# An antibody Fv against a Cercospora thioredoxin domain

The binder covers a patch of loops, helix edges and a little strand on a thioredoxin domain-containing protein from Cercospora. All structures here are computed, and every effect on binding comes from a calculation, not an experiment.

Target: MAVELENKKQYDELIASTPTVIVFAHANYTANSRTFKSHFNSVAEEKSADGKVAFAWYDAFDADDVNAELVVRTFPAYFVFQDGKRTKSVLSSLANPKQLDADVAELVG

Starting Fv: VH: EVQLVQSGAEVKKPGSSVKVSCKASGYTFTDYIMNWVRQAPGQGLEWMGEIFPKYDMTFYAQKFQGRVTITADKSTSTAYMELSSLRSEDTAVYYCARVELDEDDLNVMAYWGQGTTVTVSS VL: DIQMTQSPSSLSASVGDRVTITCRISENAGNALAWYQQKPGKAPKLLIYAASNLDDGVPSRFSGSGSGTDFTLTISSLQPEDFATYYCQHDSASSVTFGQGTKLEIK

Computed backbone of the complex, before any changes:
């Protein structure tokens, strides 16, 4: 199950406590972000159970402190964190369902 | 029918501030991101920042962080850009430009104001 | 820091010529690249968005191609009204960046 991050405190705690996490920046005003959210949740449902990758998302206009940290202007976007460090940023037209599937496959092996 | 009409030319002294307005018409002002872009004489285009009026959310180019303030007045459908601590290097034409999302939700500047010349001289 | 380099910086060409302008970006931009035309004393005009799509009212002699880091604007048969400065633009996560411009002059 994907976790909704409501503020920076939740974001910081997840990044610090989780070996591998994907964080998706969502904004409801774009059609691609709404479509990506549905796909992201489906992937999270399928891939979270083995415990290798945690899936989280935030609404950029509700959790604005998280978005101030990540500085996302275009949506969707997602980031991969491994051992508390950001190892990948997937932005703009690159942040799409096919790219997520590929990145998740690489991370789960 | 989309129109962006900017305020008139300004002559300013170094150290002062300028506030340029951009009045929008022909669309729902709060639904679209507004950008500010400047162009010094004989130079290229330089992005300064943007505002999403619905959420009052702004982003600024790092070069201008701390000197630029972008605001929007929803009741008048007007965006503003204020640049403080002016220097001669700030002499430029300042444009507002409305972002439009394409079918891939990519931001493009499809509509531009006529430009506002700001001259900074002693 | 995103670097965007247009080539050439300027060129002279004759009416009827095929003209190619390139834009190289220091990061993978996908298709998030636009082209603008600017004539002296005027605001820029959007020509191409999402690398290859013509904006409404733009003549079909203009075309855009490329993805990733290398993009091209082509004018298939240059007309007198095409003498202008052309800019590429990329919309990244943190900023909007323009290329330095390409001035196209009549020969």
């Amino acid at each position: 199950m994907a976790v909704e991050l409501e503020n920076k405190k939740q974001y910081d705690e997840l990044i610090a406590s989780t070996p591998t996490v994907i964080v998706f920046a969502h904004a409801n005003y774009t059609a691609n972000s709404r479509t990506f959210k549905s796909h992201f949740n489906s992937v999270a449902e399928e891939k979270s159970a083995d415990g290798k990758v945690a899936f989280a998302w935030y609404d950029a206009f509700d959790a604005d402190d998280v978005n101030a940290e990540l500085v996302v202007r275009t949506f969707p976007a997602y980031f991969v964190f491994q051992d508390g460090k950001r190892t990948k940023s997937v932005l703009s037209s690159l942040a799409n369902p096919k790219q997520l599937d590929a990145d998740v496959a690489e991370l789960v092996g | 029918e989309v129109q962006l009409v900017q305020s008139g030319a300004e002559v300013k002294k170094p150290g002062s501030s300028v506030k340029v307005s951009c009045k929008a018409s022909g669309y729902t002002f709060t639904d679209y991101i507004m950008n500010w872009v400047r162009q010094a004489p004989g130079q290229g285009l330089e992005w300064m920042g943007e505002i999403f009026p619905k959420y009052d959310m702004t982003f600024y180019a790092q070069k201008f962080q701390g000197r630029v303030t972008i605001t929007a007045d929803k009741s008048t459908s007007t965006a503003y850009m204020e640049l403080s601590s002016l220097r001669s290097e700030d002499t430029a034409v300042y444009y507002c430009a409305r972002v439009e999302l394409d079918e891939d939700d990519l931001n493009v500047m499809a509509y531009w104001g006529q430009g506002t010349t700001v001259t900074v001289s002693s | 820091d995103i670097q965007m380099t247009q080539s050439p910086s300027s060129l002279s060409a004759s009416v009827g010529d095929r003209v190619t302008i390139t834009c190289r970006i220091s990061e993978n931009a996908g298709n998030a690249l636009a082209w603008y035309q600017q004539k002296p004393g005027k605001a820029p005009k959007l020509l191409i968005y999402a690398a290859s799509n013509l904006d409404d009212g733009v003549p079909s002699r203009f075309s855009g191609s490329g993805s990733g880091t290398d993009f091209t604007l082509t004018i298939s048969s240059l007309q007198p009204e095409d003498f202008a400065t052309y800019y590429c633009q990329h919309d990244s996560a943190s900023s909007v960046t323009f290329g330095q411009g390409t001035k196209l002059e009549i020969k």

Binder residues carry HC (heavy chain) or LC (light chain), and unprefixed residues belong to the target. Numbering runs sequentially along each chain, not by an antibody scheme. Each mutant is built on and compared with the current lead, the best design so far.

## LC CDR3 beside R73

Q: LC A93 packs against L91 and shares a backbone hydrogen bond with R73. Is the binder predicted to bind better with LC A93->D?

A: No, worse. The aspartate keeps both contacts, but HC E50 stops packing against R73 and LC N31 loses its backbone hydrogen bond to S93. A charge may sit poorly beside the nonpolar L91.

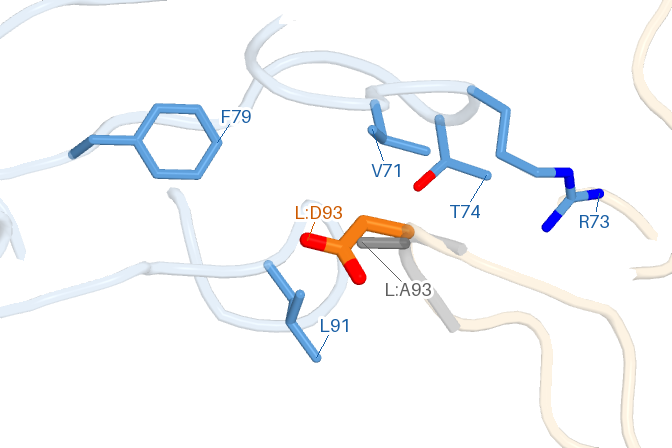
LC A93->D near R73 and L91, with the old side chain gray, the new one orange and target residues blue. Dashes in these pictures mark polar contacts in a single prediction; the description keeps to bonds found in a majority of the models.

Q: LC V96 only grazes R73. Is predicted binding lower or higher after LC V96->E?

A: Much lower, and the model finds no reliable pose. Glutamate might seem a natural partner for arginine, but HC E50 and LC D91 already form salt bridges with R73. A third acid may crowd them with negative charge.

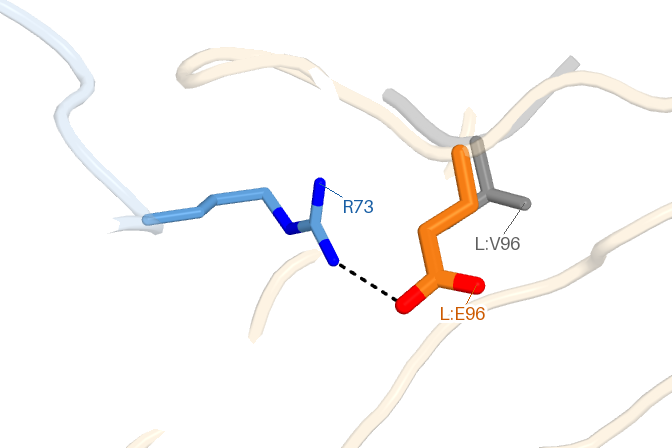
LC V96->E near R73.

## HC CDR2 along F61 and R73

Q: HC M57 rests against F61. Could HC M57->R give a tighter predicted hold on the target?

A: Yes, tighter, and this mutant becomes the current lead. Arginine still packs against F61, and adds a salt bridge to D64 and a hydrogen bond to the A60 backbone. Its long stem and charged tip seem to suit a ring with an acid nearby, outweighing lost packing by HC E50 on R73 and HC F59 on V72.

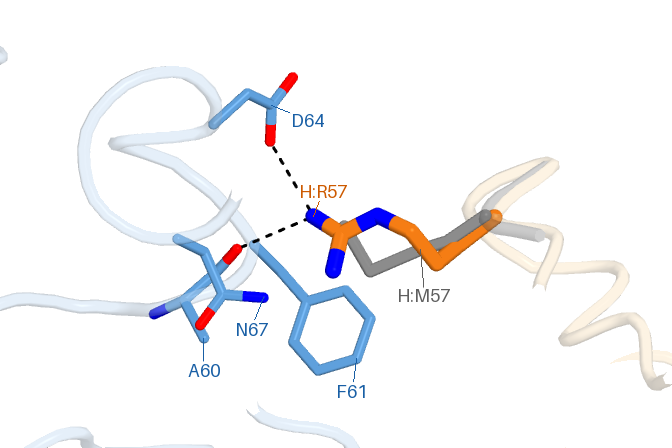
HC M57->R with A60, F61 and D64.

Q: HC E50 forms a salt bridge with R73. Does the model predict better binding with HC E50->D?

A: No, about the same, so the glutamate stays. The shorter aspartate keeps the bridge, suggesting that charge matters more than length here.

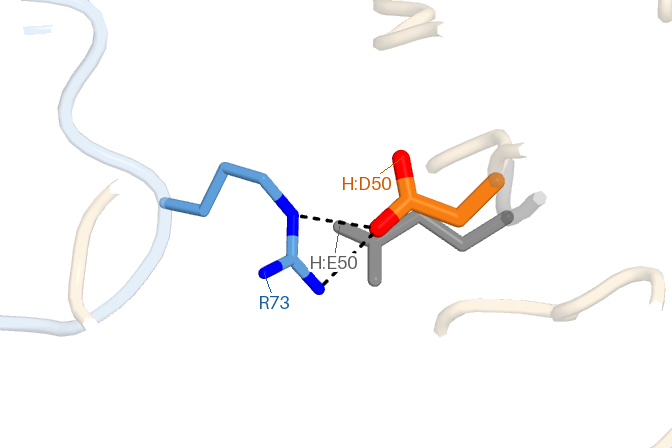
HC E50->D beside R73.

Q: HC F52 packs against both Y29 and F61. Is computed binding lower or higher after HC F52->Q?

A: Far lower, with no dependable pose. A flexible, polar amide is probably a poor substitute for a flat, nonpolar face against two aromatic rings.

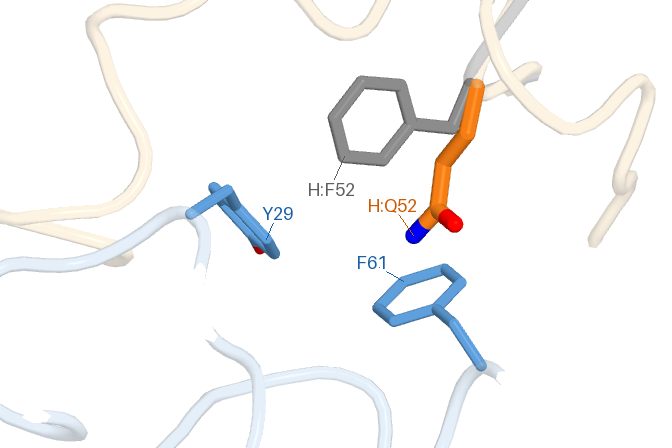
HC F52->Q, laid onto the earlier design's pose, with Y29 and F61.

Q: At the same contact with Y29 and F61, could HC F52->P tighten the modelled hold?

A: No, the hold is far looser, and again the binder cannot be placed with confidence. Proline is nonpolar but small, and it restricts the backbone. Both replacements remove the aromatic ring, which is the likely common cause.

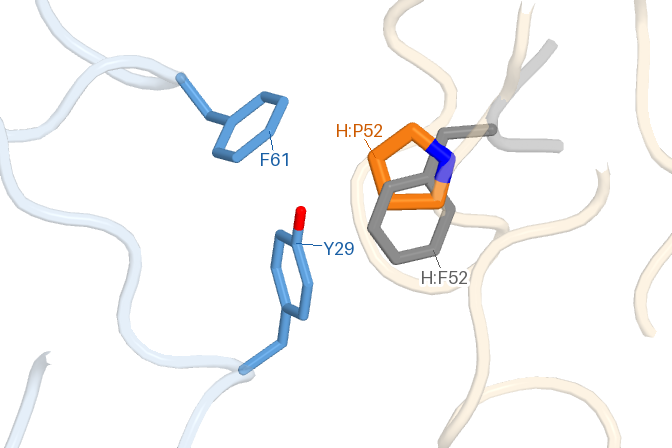
HC F52->P with Y29 and F61.

## The CDR3 loops and neighboring contacts

Q: HC L106 brushes S93, and LC A93 lies against L91. Is the binder expected to bind better with HC L106->Q and LC A93->N together?

A: Yes, better, and both mutations enter the current lead. The new residues touch the target much as the old ones did. HC L101 gains packing against T30, while LC N31 loses its backbone hydrogen bond to S93. These contacts do not clearly explain the gain, and neither mutation can be credited alone.

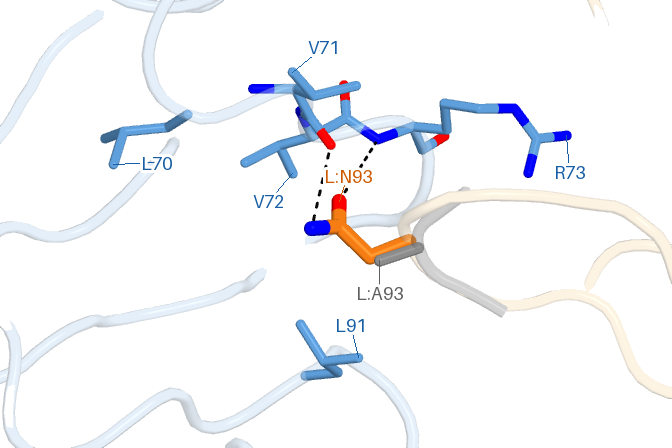
LC A93->N with V72, R73 and L91.

Q: HC R57 engages A60, F61 and D64, while the LC S95 backbone hydrogen-bonds to R73. Is predicted binding lower or higher after HC R57->W with LC S95->Y?

A: Neither; it is essentially the same, and the pair is set aside. Tryptophan trades arginine's polar bonds for packing against R73 as well as F61. The tyrosine only skims R73, and LC S92 also loses its bond to that residue. Elsewhere, HC I33 meets Y29 and LC N31 bonds to S93, so gains and losses may cancel.

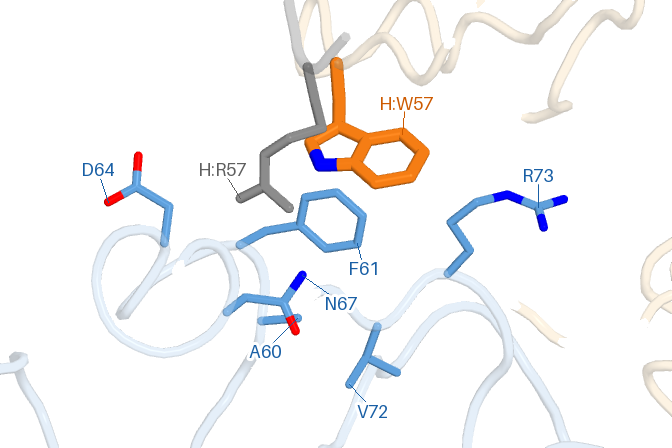
HC R57->W with F61, D64 and R73.

Q: LC N28 packs against L94, and LC S95 bonds to R73 through its backbone. Could LC N28->L with LC S95->K give a tighter computed hold?

A: No, the hold stays similar, and the current lead stands. Both new residues make only glancing contact with those partners. LC N93 picks up packing against V72 and hydrogen bonds to R73 and T74, which may compensate.

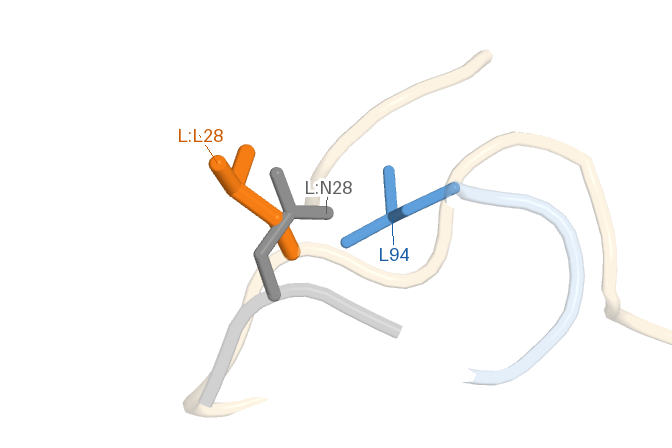
LC N28->L beside L94.

Q: In the current lead, LC N93 packs against L91. Is binding predicted to be better with LC N93->Y?

A: No, about the same, so the asparagine remains. Tyrosine spreads over V72, F79, S89 and L91, and its backbone bonds to R73 and T74. HC Q106 also gains a hydrogen bond to S92. The contacts do not explain why this larger footprint brings no benefit.

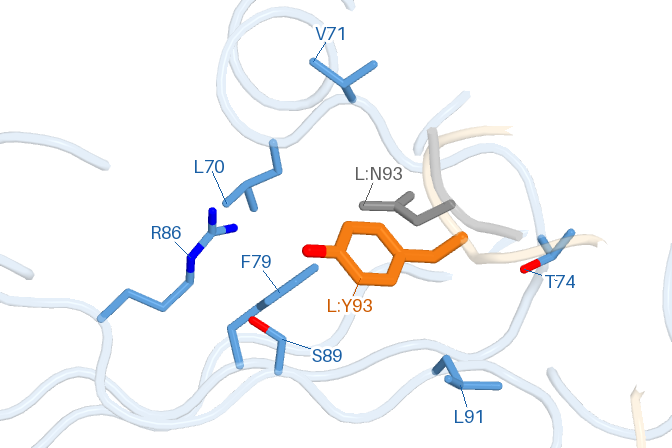
LC N93->Y with T74, F79, S89 and L91.

## The F61 edge

Q: HC Y55 leans on F61. Is modelled binding lower or higher after HC Y55->M?

A: Much lower. Methionine still reaches F61, but HC R57 loses its salt bridge to D64. The rigid tyrosine ring may both fit F61 better and help position the nearby arginine.

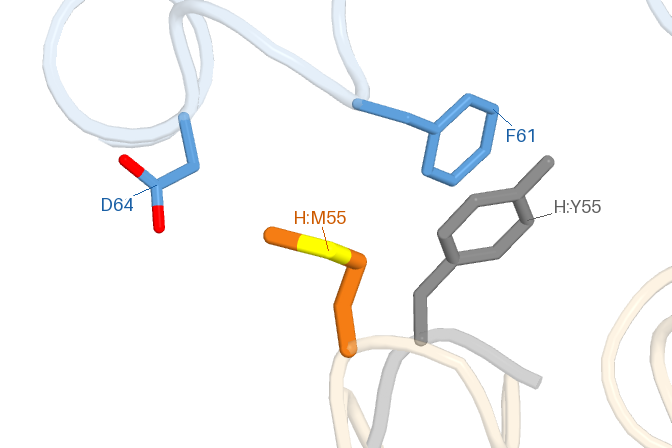
HC Y55->M with F61 and D64.

## Around Y29 and the V71 to T74 loop

Q: HC N107 makes only light contact with R73 and T74. Could HC N107->Q tighten the predicted hold?

A: Yes, and this mutant becomes the current lead. The glutamine itself just grazes Y29 and R73, and LC N28 leaves L94. However, LC N93 now packs against V72 and R73 and gains a backbone hydrogen bond to R73. The benefit is probably indirect, with one extra methylene in the heavy chain helping the light-chain loop settle.

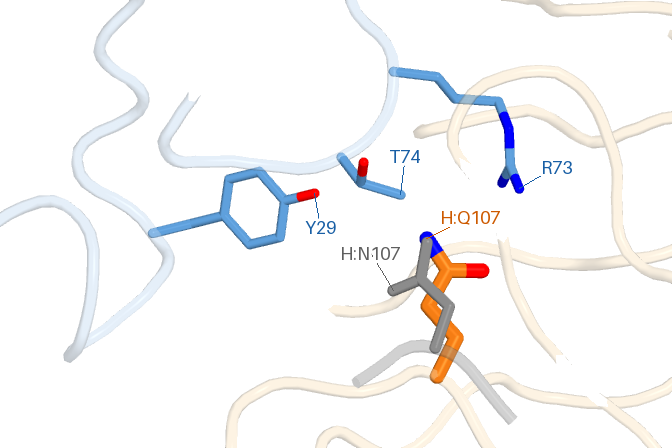
HC N107->Q with Y29, R73 and T74.

Q: LC N93 now hydrogen-bonds to the backbone of V71, R73 and T74, and packs against V72, R73 and L91. Does the model predict better binding with LC N93->Q?

A: No, worse. Glutamine keeps only the V71 bond and the L91 packing. It carries the same amide, but probably holds it too far out to match the loop.

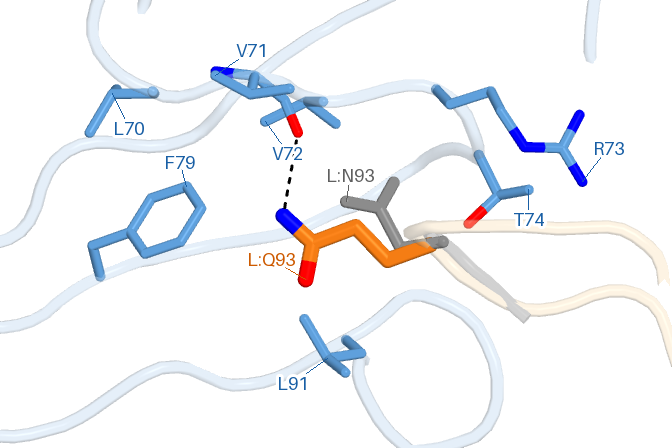
LC N93->Q with V71, R73, T74 and L91.

Q: Starting from the same asparagine network, is computed binding lower or higher after LC N93->K?

A: Lower. Lysine bonds to the L70 and V71 backbone, keeps a backbone bond with R73, and packs against V72, F79 and L91. It loses the T74 bonds, however, and brings a positive charge near R86. Both changes may count against it.

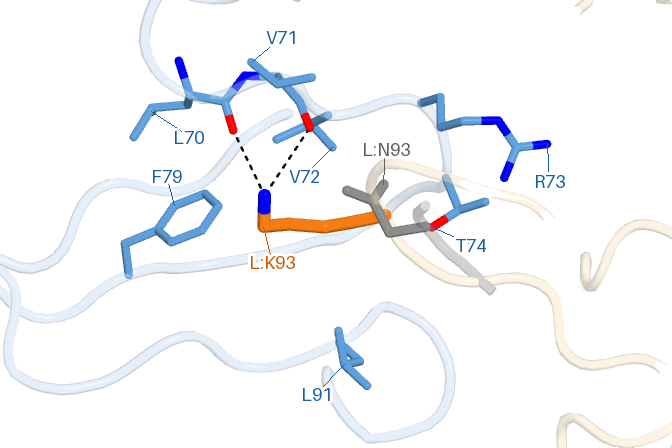
LC N93->K with L70, V71, V72, F79 and L91.

Q: HC I33 packs against Y29. Could HC I33->V give a tighter modelled hold?

A: No, a looser one. Valine, one carbon smaller, makes no lasting contact with the target. Despite a few new contacts elsewhere, HC D105 stops packing against A31, and LC N93 loses its V71 bond and V72 packing. Isoleucine's extra reach probably helps seat the binder.

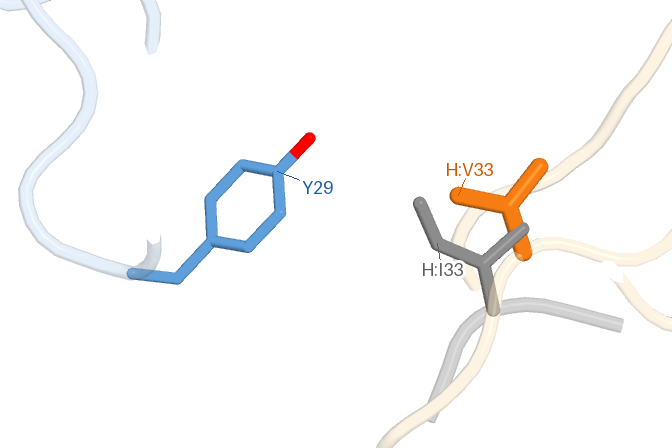
HC I33->V beside Y29.

Q: LC N93 bonds along the V71 to T74 loop in the current lead. With HC Q107 present, is binding predicted to be better with LC N93->Y?

A: No, far worse. Tyrosine again covers V72, F79, S89 and L91, but its only hydrogen bond is a backbone one with R73. The same mutation was about neutral before HC N107->Q. The likely difference is that the asparagine now does more, so replacing it costs more.

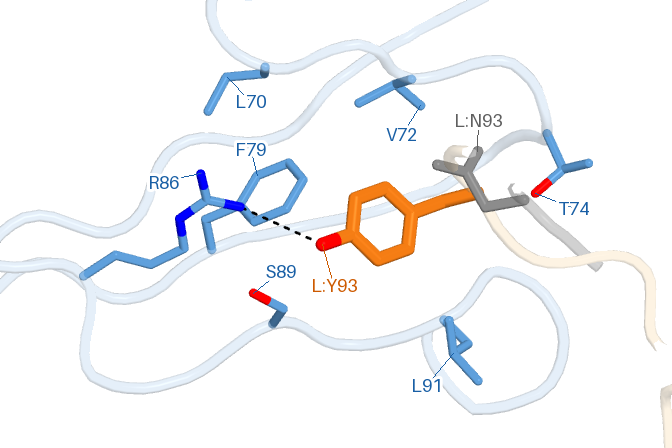
LC N93->Y with V72, F79, S89 and L91.

Q: Against those same asparagine contacts, is predicted binding lower or higher after LC N93->H?

A: Lower. Histidine keeps only the packing against L91. Its ring can form hydrogen bonds, but apparently not with the geometry this loop requires.

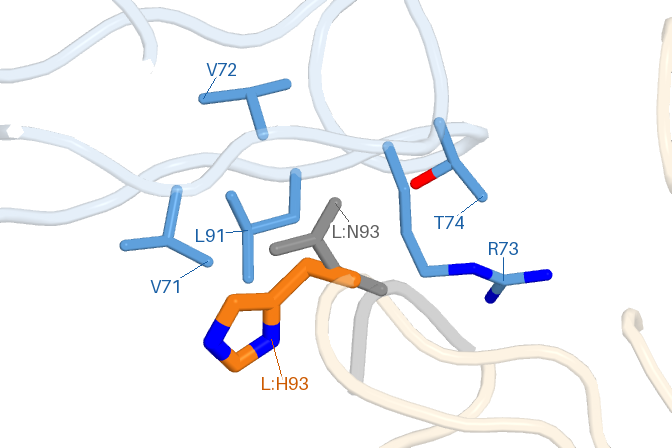
LC N93->H with V71, R73, T74 and L91.

## What the predictions favor

The best design carries HC M57->R, HC L106->Q, HC N107->Q and LC A93->N. It is predicted to bind far better than the starting Fv, and its interface is modelled with confidence.

Final Fv: VH: EVQLVQSGAEVKKPGSSVKVSCKASGYTFTDYIMNWVRQAPGQGLEWMGEIFPKYDRTFYAQKFQGRVTITADKSTSTAYMELSSLRSEDTAVYYCARVELDEDDQQVMAYWGQGTTVTVSS VL: DIQMTQSPSSLSASVGDRVTITCRISENAGNALAWYQQKPGKAPKLLIYAASNLDDGVPSRFSGSGSGTDFTLTISSLQPEDFATYYCQHDSNSSVTFGQGTKLEIK

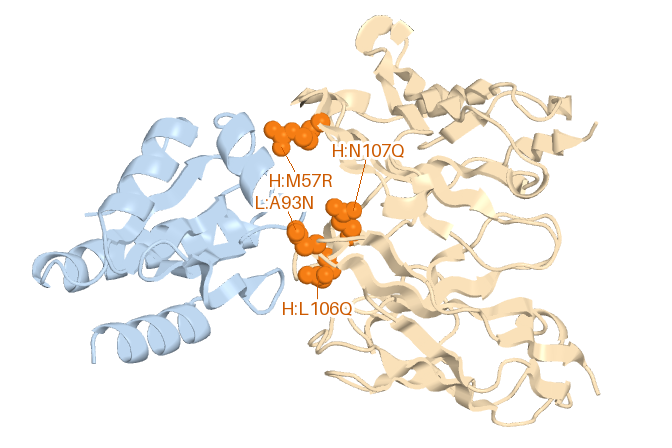
The final complex, with the target pale blue, the binder pale orange and side chains that differ from the start as orange spheres.

At Y29 and F61, the predictions favor aromatic rings at HC 52 and HC 55, supported by isoleucine at HC 33. Arginine at HC 57 adds a link to D64, although tryptophan did about as well as part of a double mutant. HC L101 and HC D105 cover the neighboring stretch from Y29 to N32, but neither was varied.

R73 is met by two acids, HC E50 (aspartate also serves) and LC D91, with packing from HC W47 and HC F59. The surrounding loop favors a short, neutral amide at LC 93, whose hydrogen bonds are most extensive with glutamine at HC 107.

The predictions argue against a third acid at LC 96, removing the rings at HC 52 or HC 55, and shortening HC I33. Once LC N93 is bonded along the loop, they also disfavor longer or bulkier side chains there, even ones that touch more of the target.